A tryptophan on a loop, with a phenylalanine beside it, is the most distinctive residue of this site on a DUF4177 domain-containing protein from Bacteroidota. The binder was an antibody Fv. All structures and binding effects described here were predicted, not measured.

Target: MKRFEYKTVKVEPKGFWQTKLDPEELDKILNALGQEGWELVGMQDLAVSGTSWTFHYTFKRTLN

Starting design: VH: EVQLVESGGGLVQPGGSLRLSCATSGYTFDDSDIHWVRQAPGKGLEWVASIEVEFSVPNYNQRFKGRFTISLDKSKRTAYLQMNSLRAEDTAVYYCASTTDRDGPYWGQGTLVTVSS VL: DIQMTQSPSSLSASVGDRVTITCRASQSLYAYGKNLLHWYQQKPGKAPKVLISYASRLQSGVPSRFSGSGSGTDFTLTISSLQPEDFATYYCQHVLSKPPTFGQGTKVEIK

This is the structural model for those sequences.
Amino acid sequence: MKRFEYKTVKVEPKGFWQTKLDPEELDKILNALGQEGWELVGMQDLAVSGTSWTFHYTFKRTLN
Amino acid sequence: EVQLVESGGGLVQPGGSLRLSCATSGYTFDDSDIHWVRQAPGKGLEWVASIEVEFSVPNYNQRFKGRFTISLDKSKRTAYLQMNSLRAEDTAVYYCASTTDRDGPYWGQGTLVTVSS
Amino acid sequence: DIQMTQSPSSLSASVGDRVTITCRASQSLYAYGKNLLHWYQQKPGKAPKVLISYASRLQSGVPSRFSGSGSGTDFTLTISSLQPEDFATYYCQHVLSKPPTFGQGTKVEIK
């Protein structure tokens, strides 16, 4: 019987000098989590009145 | 109070190496990006590199890729710029700066790097 | 890379004069409902200071004689009545993408 743990991370452009999430930067973040055994299972964005972009990435990992 | 303090600048011969440090305090380090910006004497501002602190993700100005490497020591709340194969045109004041969603940019005082025979 | 071109490279003006500095980007900086451009003032020996964010938003503590305008590719910083303490170099910067490049600067000298 397989059991899973879940982790949701907020990924957003940080600060005054970066307002666009670069695909290469996103890949590096996802790969860092992947090296720790996390598998991406979903993504959800949140847009609030044109002020910032926030993305929630939800991962799962097998419990042993 | 937010503080950034650069160090490690100095005189170095062409072809040499130097490591700059940016020690930070007064804010949540993991919430920030740390940037290096340089300014040659009498010249304008040039963005060099940044690192997203939480996941240790570096970004480079393509002009410097392969010679300069940005890194972190989170236990010391410090970012580094390793500069290799230095040339006279790398002579500049090097600033570090920190940005977050709510705050910044906050700048250090700058550290002078002089590349000269 | 996005090129940022400032004009003029330098100027001399008298106290009380209206000064305008322009900045042109090689592509539109309008994204996410904003113009992704900042204006900085730098005095000799000091780090830059933000004056105007997102083309037109005056930063806290910045005198109201400073204003920013423009959209897309063309932007203007205006000092409505130049003061002696406004002697400095002014930079625009885009923050649309990496590298977040600066204009080459405009040096303002007081006659």
């Amino acid at each position: 019987m397989k059991r899973f743990e879940y982790k949701t991370v907020k990924v957003e452009p940080k600060g005054f000098w970066q307002t666009k999430l670069d695909p290469e930067e996103l890949d590096k973040i996802l790969n860092a989590l992947g090296q720790e055994g996390w598998e991406l299972v979903g993504m959800q964005d949140l847009a609030v009145s044109g002020t910032s972009w926030t993305f929630h990435y939800t991962f799962k990992r097998t419990l042993n | 109070e937010v503080q950034l303090v650069e160090s490690g600048g100095g005189l170095v011969q062409p072809g040499g190496s130097l490591r700059l440090s940016c020690a930070t305090s007064g804010y949540t380090f993991d919430d920030s990006d740390i940037h290096w910006v340089r300014q040659a004497p009498g010249k304008g501002l040039e963005w060099v590199a940044s690192i997203e602190v939480e996941f240790s993700v570096p970004n480079y100005n393509q002009r410097f890729k392969g010679r300069f490497t940005i890194s972190l020591d989170k236990s010391k709340r410090t970012a580094y710029l390793q500069m290799n194969s230095l040339r006279a045109e790398d002579t500049a004041v090097y600033y570090c700066a920190s940005t977050t969603d709510r705050d910044g940019p906050y700048w250090g005082q700058g550290t002078l790097v002089t590349v000269s025979s | 890379d996005i090129q940022m071109t400032q004009s003029p490279s330098s100027l001399s003006a008298s106290v009380g004069d209206r000064v305008t500095i322009t900045c042109r980007a090689s592509q539109s900086l309008y994204a996410y409902g904003k113009n992704l451009l900042h204006w900085y003032q730098q005095k000799p020996g000091k780090a830059p200071k933000v004056l105007i964010s997102y083309a037109s938003r005056l930063q806290s503590g910045v005198p109201s004689r400073f204003s920013g305008s423009g959209s897309g590719t063309d932007f203007t910083l205006t000092i409505s009545s130049l003061q002696p303490e406004d002697f400095a170099t002014y930079y625009c910067q885009h923050v649309l993408s990496k590298p977040p490049t600066f204009g080459q600067g405009t040096k303002v000298e007081i006659k």

Binder residues are marked HC (heavy chain) or LC (light chain) and numbered sequentially along each chain; unmarked residues are the target's. The loop's Phe16 and Trp17 sat between the two chains. Each step was compared with the reference, the best design up to that point.

## Step 1: CDR-H2 and the light chain

Leucine in place of HC Phe55, with tyrosine in place of both LC Ser53 and LC Lys98, scored below the reference. HC Phe55 had rested on Val9 and Ile29, LC Ser53 had touched Phe16, and LC Lys98 had paired with Glu25. The variant could not be placed reliably, leaving the cause unresolved.

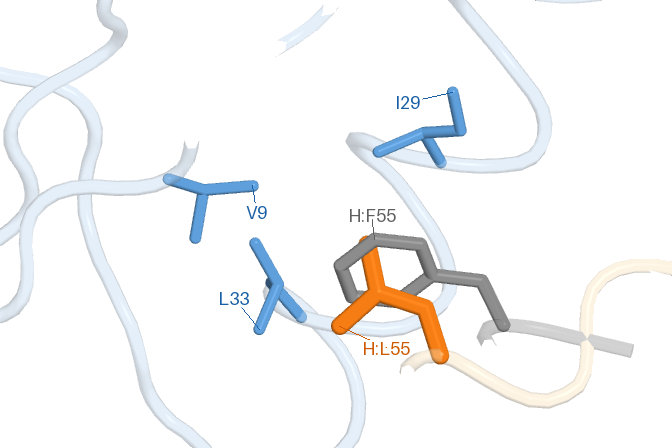
Leucine in place of HC Phe55 near Val9, Ile29 and Leu33, with the old side chain gray, the new one orange and the target blue. Each close-up shows one of several predicted models, with close polar atoms joined by dashes; the description keeps to bonds found in a majority of the models.

## Step 2: Aromatic substitutions

Tryptophan in place of HC Pro58, phenylalanine in place of LC Tyr32 and tyrosine in place of LC Gln93 were together predicted to be deleterious. The original residues had contacted Lys28, Lys20 and Trp53, and Trp17, respectively. No dependable binding mode emerged, though a ring may crowd the spot where LC Gln93 hydrogen-bonded to Trp17.

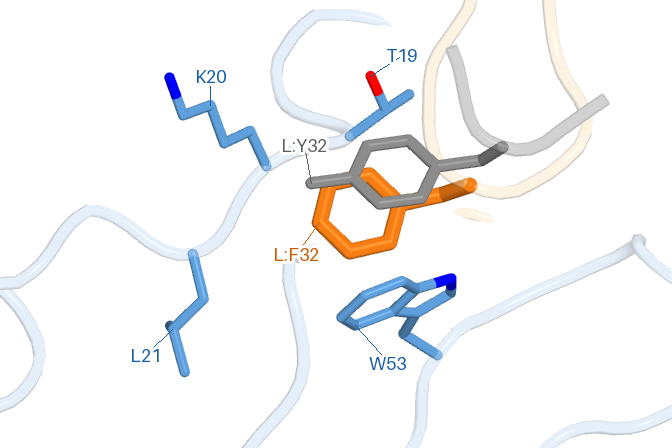
Phenylalanine in place of LC Tyr32, overlaid on the earlier pose near Thr19, Lys20 and Trp53.

## Step 3: Aliphatic substitutions

Predicted affinity was lower with leucine in place of HC His35 and isoleucine in place of LC Leu96. The histidine had lain against Trp17, while LC Leu96 only grazed Lys20. The new pose was too uncertain to explain the drop.

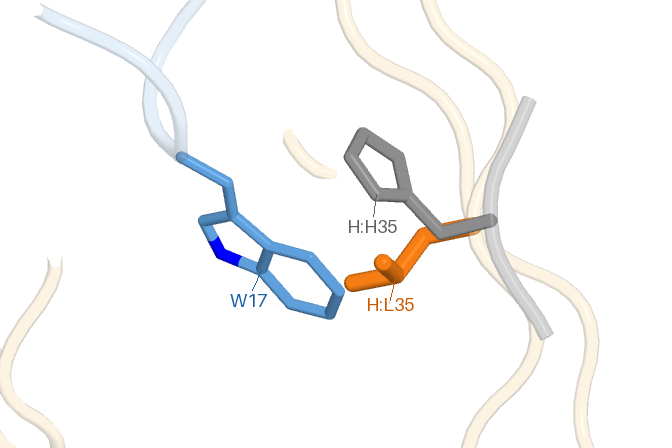
Leucine in place of HC His35, overlaid on the earlier pose beside Trp17.

## Step 4: Glycines

Glycine in place of HC Ser32, HC Thr99 and HC Asp101 was predicted to be neutral. Packing from HC Thr99 onto Gly15 and Trp17 faded, and the HC Asp101 hydrogen bond to Gly15 disappeared. Removing an acid near Glu12 may have offset those losses.

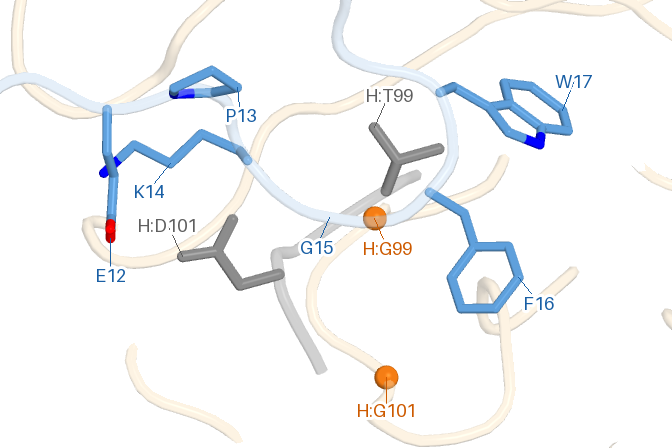
Glycine in place of HC Thr99 and HC Asp101, along the Glu12 to Trp17 stretch.

## Step 5: CDR-H2 and CDR-L1

Tyrosine in place of HC Glu52, lysine in place of HC Asn59 and alanine in place of LC Leu36 scored far above the reference and were carried forward. HC Tyr52 traded a salt bridge with Lys14 for a hydrogen bond to the Glu12 backbone, and lay against Lys14 and Ile29. HC Lys59 formed salt bridges with Asp22 and Glu24, where asparagine had merely brushed Glu25. LC Ala36 lost most of its contact with Thr19. Better charge matching with the acidic patch plausibly helped, but no mutation was tested alone.

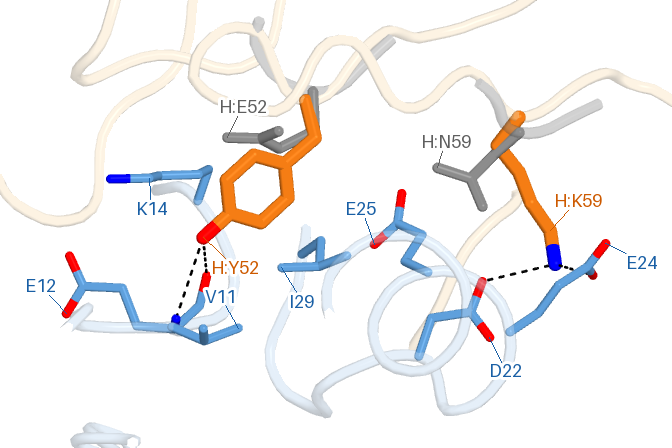
Tyrosine in place of HC Glu52 and lysine in place of HC Asn59, with Glu12, Lys14, Asp22, Glu24 and Ile29.

## Step 6: HC 33, HC 100 and LC 96

Arginine in place of HC Asp33, aspartate in place of HC Thr100 and glycine in place of LC Leu96 left predicted affinity about the same. HC Arg33 added a salt bridge with Glu25 and hydrogen bonds to Pro13 and Gln18, and HC Asp100 preserved the existing backbone bonds. LC Gly96, however, lost its backbone bonds to Thr19 and Lys20, so gains and losses may have cancelled.

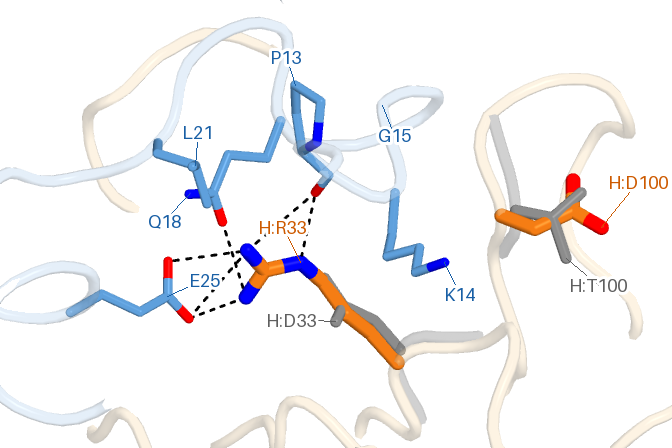
Arginine in place of HC Asp33 and aspartate in place of HC Thr100, with Pro13, Gly15, Gln18 and Glu25.

## Step 7: Two heavy-chain aspartates

With glutamate in place of HC Asp33 and tyrosine in place of HC Asp101, the design scored below the reference. HC Tyr101 kept contact with Glu12 without the old charge conflict. The longer HC Glu33 brought its charge close to Glu25, a possible source of repulsion.

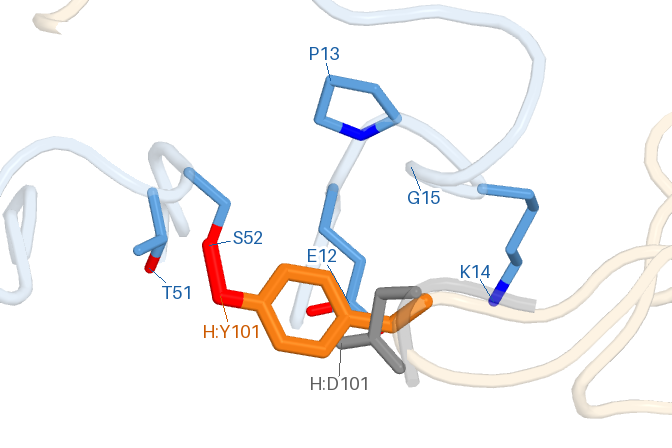
Tyrosine in place of HC Asp101 near Glu12, Pro13 and Lys14.

## Step 8: CDR-H1 and both third loops

Glutamate in place of HC Asp30, isoleucine in place of HC Pro105 and arginine in place of LC Lys98 lowered predicted affinity. HC Glu30 lost a faint contact with Lys14, HC Ile105 still met Phe16 and Trp17, and LC Arg98 kept the Glu25 salt bridge while bonding to Gln18. Yet backbone bonds from HC Thr100 to Gly15 and Phe16 vanished, as did the HC Tyr52 bond to Glu12. Proline may have been holding CDR-H3 in shape.

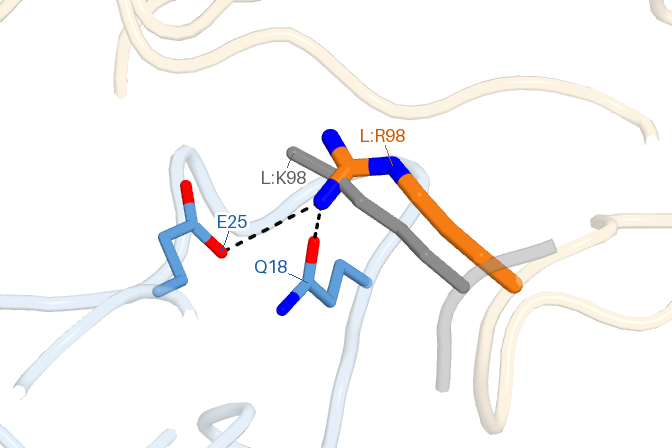
Arginine in place of LC Lys98 beside Gln18 and Glu25.

## Step 9: HC 52, HC 101 and LC 95

The combination of arginine in place of HC Tyr52, serine in place of HC Asp101 and isoleucine in place of LC Val95 was predicted to be deleterious. HC Arg52 reached Glu25 but sat near the like-charged Lys14, and HC Lys59 left Asp22 and Glu24 for Glu25. HC Ser101 hardly reached Glu12, and LC Ile95 packed more widely but lost a hydrogen bond to Thr19. The rearranged charges may have been costly.

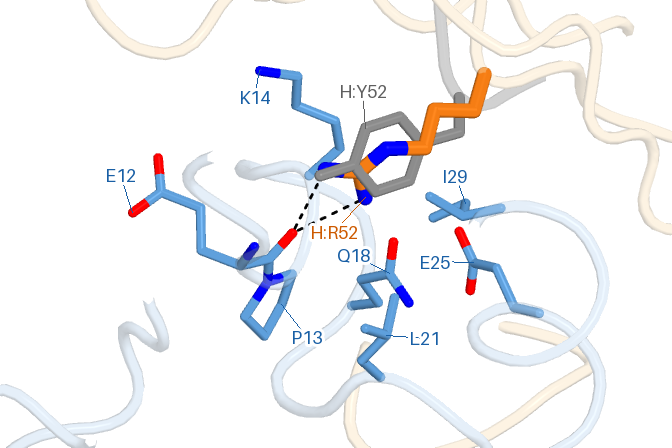
Arginine in place of HC Tyr52 among Glu12, Lys14, Glu25 and Ile29.

## Step 10: CDR-H3 and CDR-L2

Predicted affinity was higher with serine in place of HC Asp101 and phenylalanine in place of LC Tyr54, and this became the reference. Unlike in step 9, HC Ser101 hydrogen-bonded to Glu12, probably turning repulsion into attraction. Either ring at LC 54 lay against Phe16.

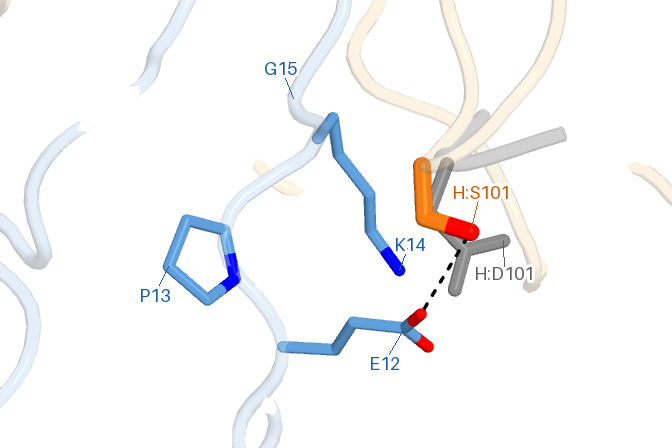
Serine in place of HC Asp101 near Glu12 and Lys14.

## Step 11: HC 33, HC 104 and LC 34

A variant with glutamate in place of HC Asp33, threonine in place of HC Gly104 and glutamine in place of LC Lys34 scored below the reference. HC Thr104 made fuller contact with Phe16, but LC Gln34 gave up the lysine's packing and hydrogen bond at Thr51. HC Glu33 again approached Glu25, suggesting the same repulsion as in step 7.

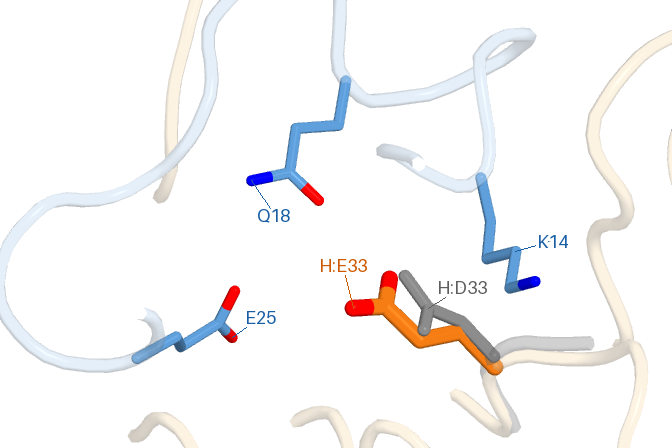
Glutamate in place of HC Asp33 near Lys14, Gln18 and Glu25.

## Step 12: HC 33, HC 100 and LC 54

Arginine in place of HC Asp33, serine in place of HC Thr100 and tyrosine in place of LC Phe54 were predicted to be beneficial and were kept. Where aspartate had rested on Lys14, HC Arg33 bonded to the Glu12 backbone and paired with Glu25. HC Ser100 shifted a backbone bond from Gly15 to Phe16, and the restored LC Tyr54 stayed against Phe16. The arginine's charge likely suits this spot, although step 6 showed that it did not guarantee a gain.

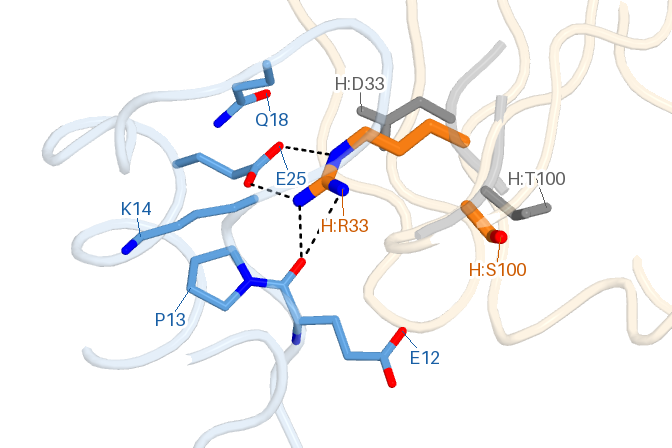
Arginine in place of HC Asp33 and serine in place of HC Thr100, with Glu12, Lys14 and Glu25.

## Step 13: HC 52 and HC 103

Predicted affinity fell sharply with glutamine in place of HC Tyr52 and lysine in place of HC Asp103. HC Gln52 touched only Glu25, losing the tyrosine's contacts with Glu12 and Ile29. Neither residue at HC 103 had a lasting target contact, which points toward the missing ring.

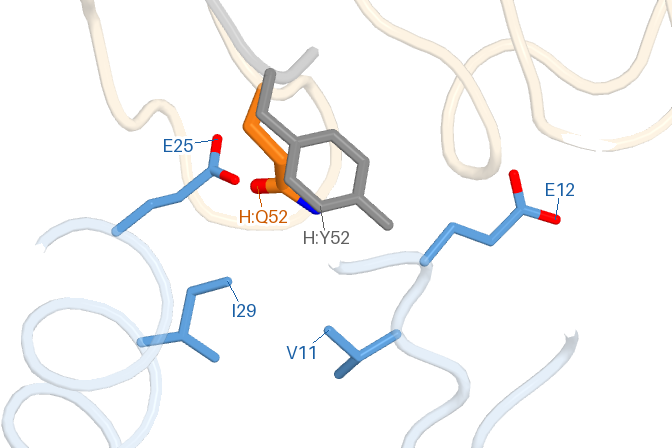
Glutamine in place of HC Tyr52 near Glu12, Glu25 and Ile29.

## Step 14: CDR-L1

Asparagine in place of LC Tyr32 and arginine in place of LC Ala36 scored far below the reference. The tyrosine had covered Lys14, Thr19 and Lys20, whereas asparagine met only Trp53. LC Arg36 added backbone bonds to Gly50 and Thr51, but HC Arg33 lost Glu12 and HC Lys59 lost Glu24. Less aromatic cover or extra bulk may have shifted the target loop.

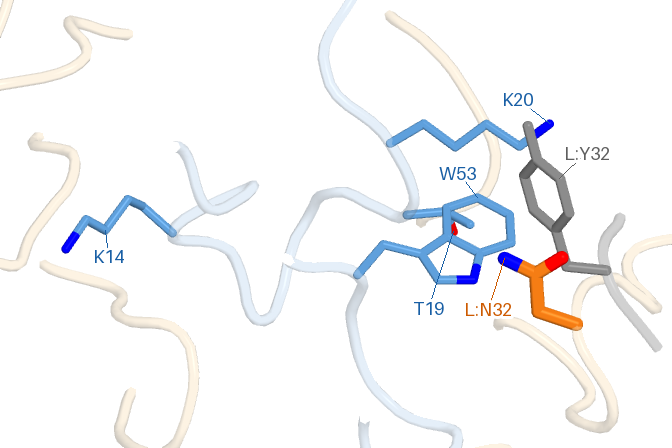
Asparagine in place of LC Tyr32 with Lys14, Thr19, Lys20 and Trp53.

## Step 15: Hydrophobic substitutions

Isoleucine in place of HC Val57, leucine in place of HC Arg102 and methionine in place of LC Gln93 were predicted to be strongly deleterious. HC Ile57 extended its packing to Ile29, and HC 102 stayed clear of the target. LC Met93 still touched Trp17 but lost the hydrogen bond to it, a plausible cause; HC Lys59 also let go of Glu24.

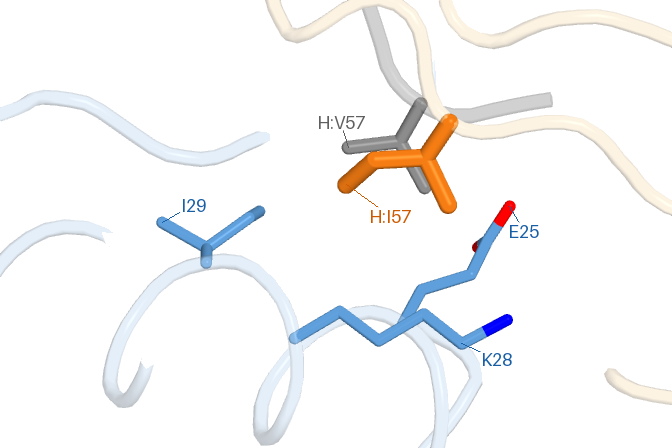
Isoleucine in place of HC Val57 beside Glu25, Lys28 and Ile29.

## What the predictions favor

The best design came from step 12 and scored far above the start, with moderate confidence in its modelled interface. It carried HC Arg33, HC Tyr52, HC Lys59, HC Ser100, HC Ser101 and LC Ala36.

Final design: VH: EVQLVESGGGLVQPGGSLRLSCATSGYTFDDSRIHWVRQAPGKGLEWVASIYVEFSVPKYNQRFKGRFTISLDKSKRTAYLQMNSLRAEDTAVYYCASTSSRDGPYWGQGTLVTVSS VL: DIQMTQSPSSLSASVGDRVTITCRASQSLYAYGKNALHWYQQKPGKAPKVLISYASRLQSGVPSRFSGSGSGTDFTLTISSLQPEDFATYYCQHVLSKPPTFGQGTKVEIK

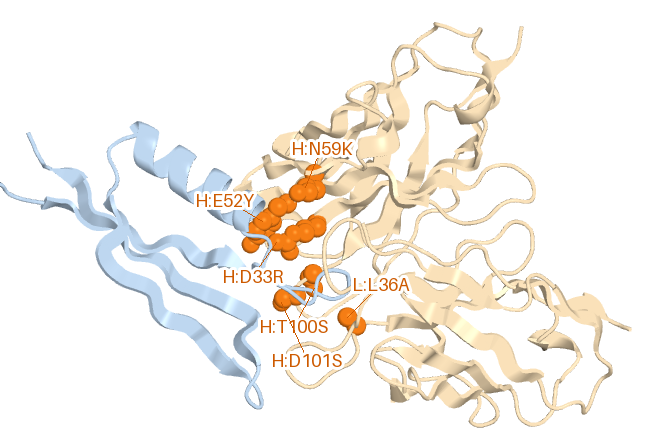
The final complex, with the target pale blue, the binder pale orange and side chains that differ from the start as orange spheres.

The predictions favor enclosing Phe16 and Trp17 between the chains, with HC His35 and HC Pro105 for packing and LC Tyr40 and LC Gln93 as polar partners for Trp17. They favor aromatic rings at HC 52 and HC 55 against Ile29, and at LC 32 over Thr19 and Lys20. Asp22, Glu24 and Glu25 appear to suit positive charges at HC 33, HC 59 and LC 98, while Glu12 suits a small hydroxyl side chain at HC 101.

Since mutations were always combined, the cautions are inferences: avoid acids facing Glu12 or Glu25, arginine or glutamine at HC 52, bulk at LC 36, and changes that break hydrogen bonds to Trp17 or its loop's backbone.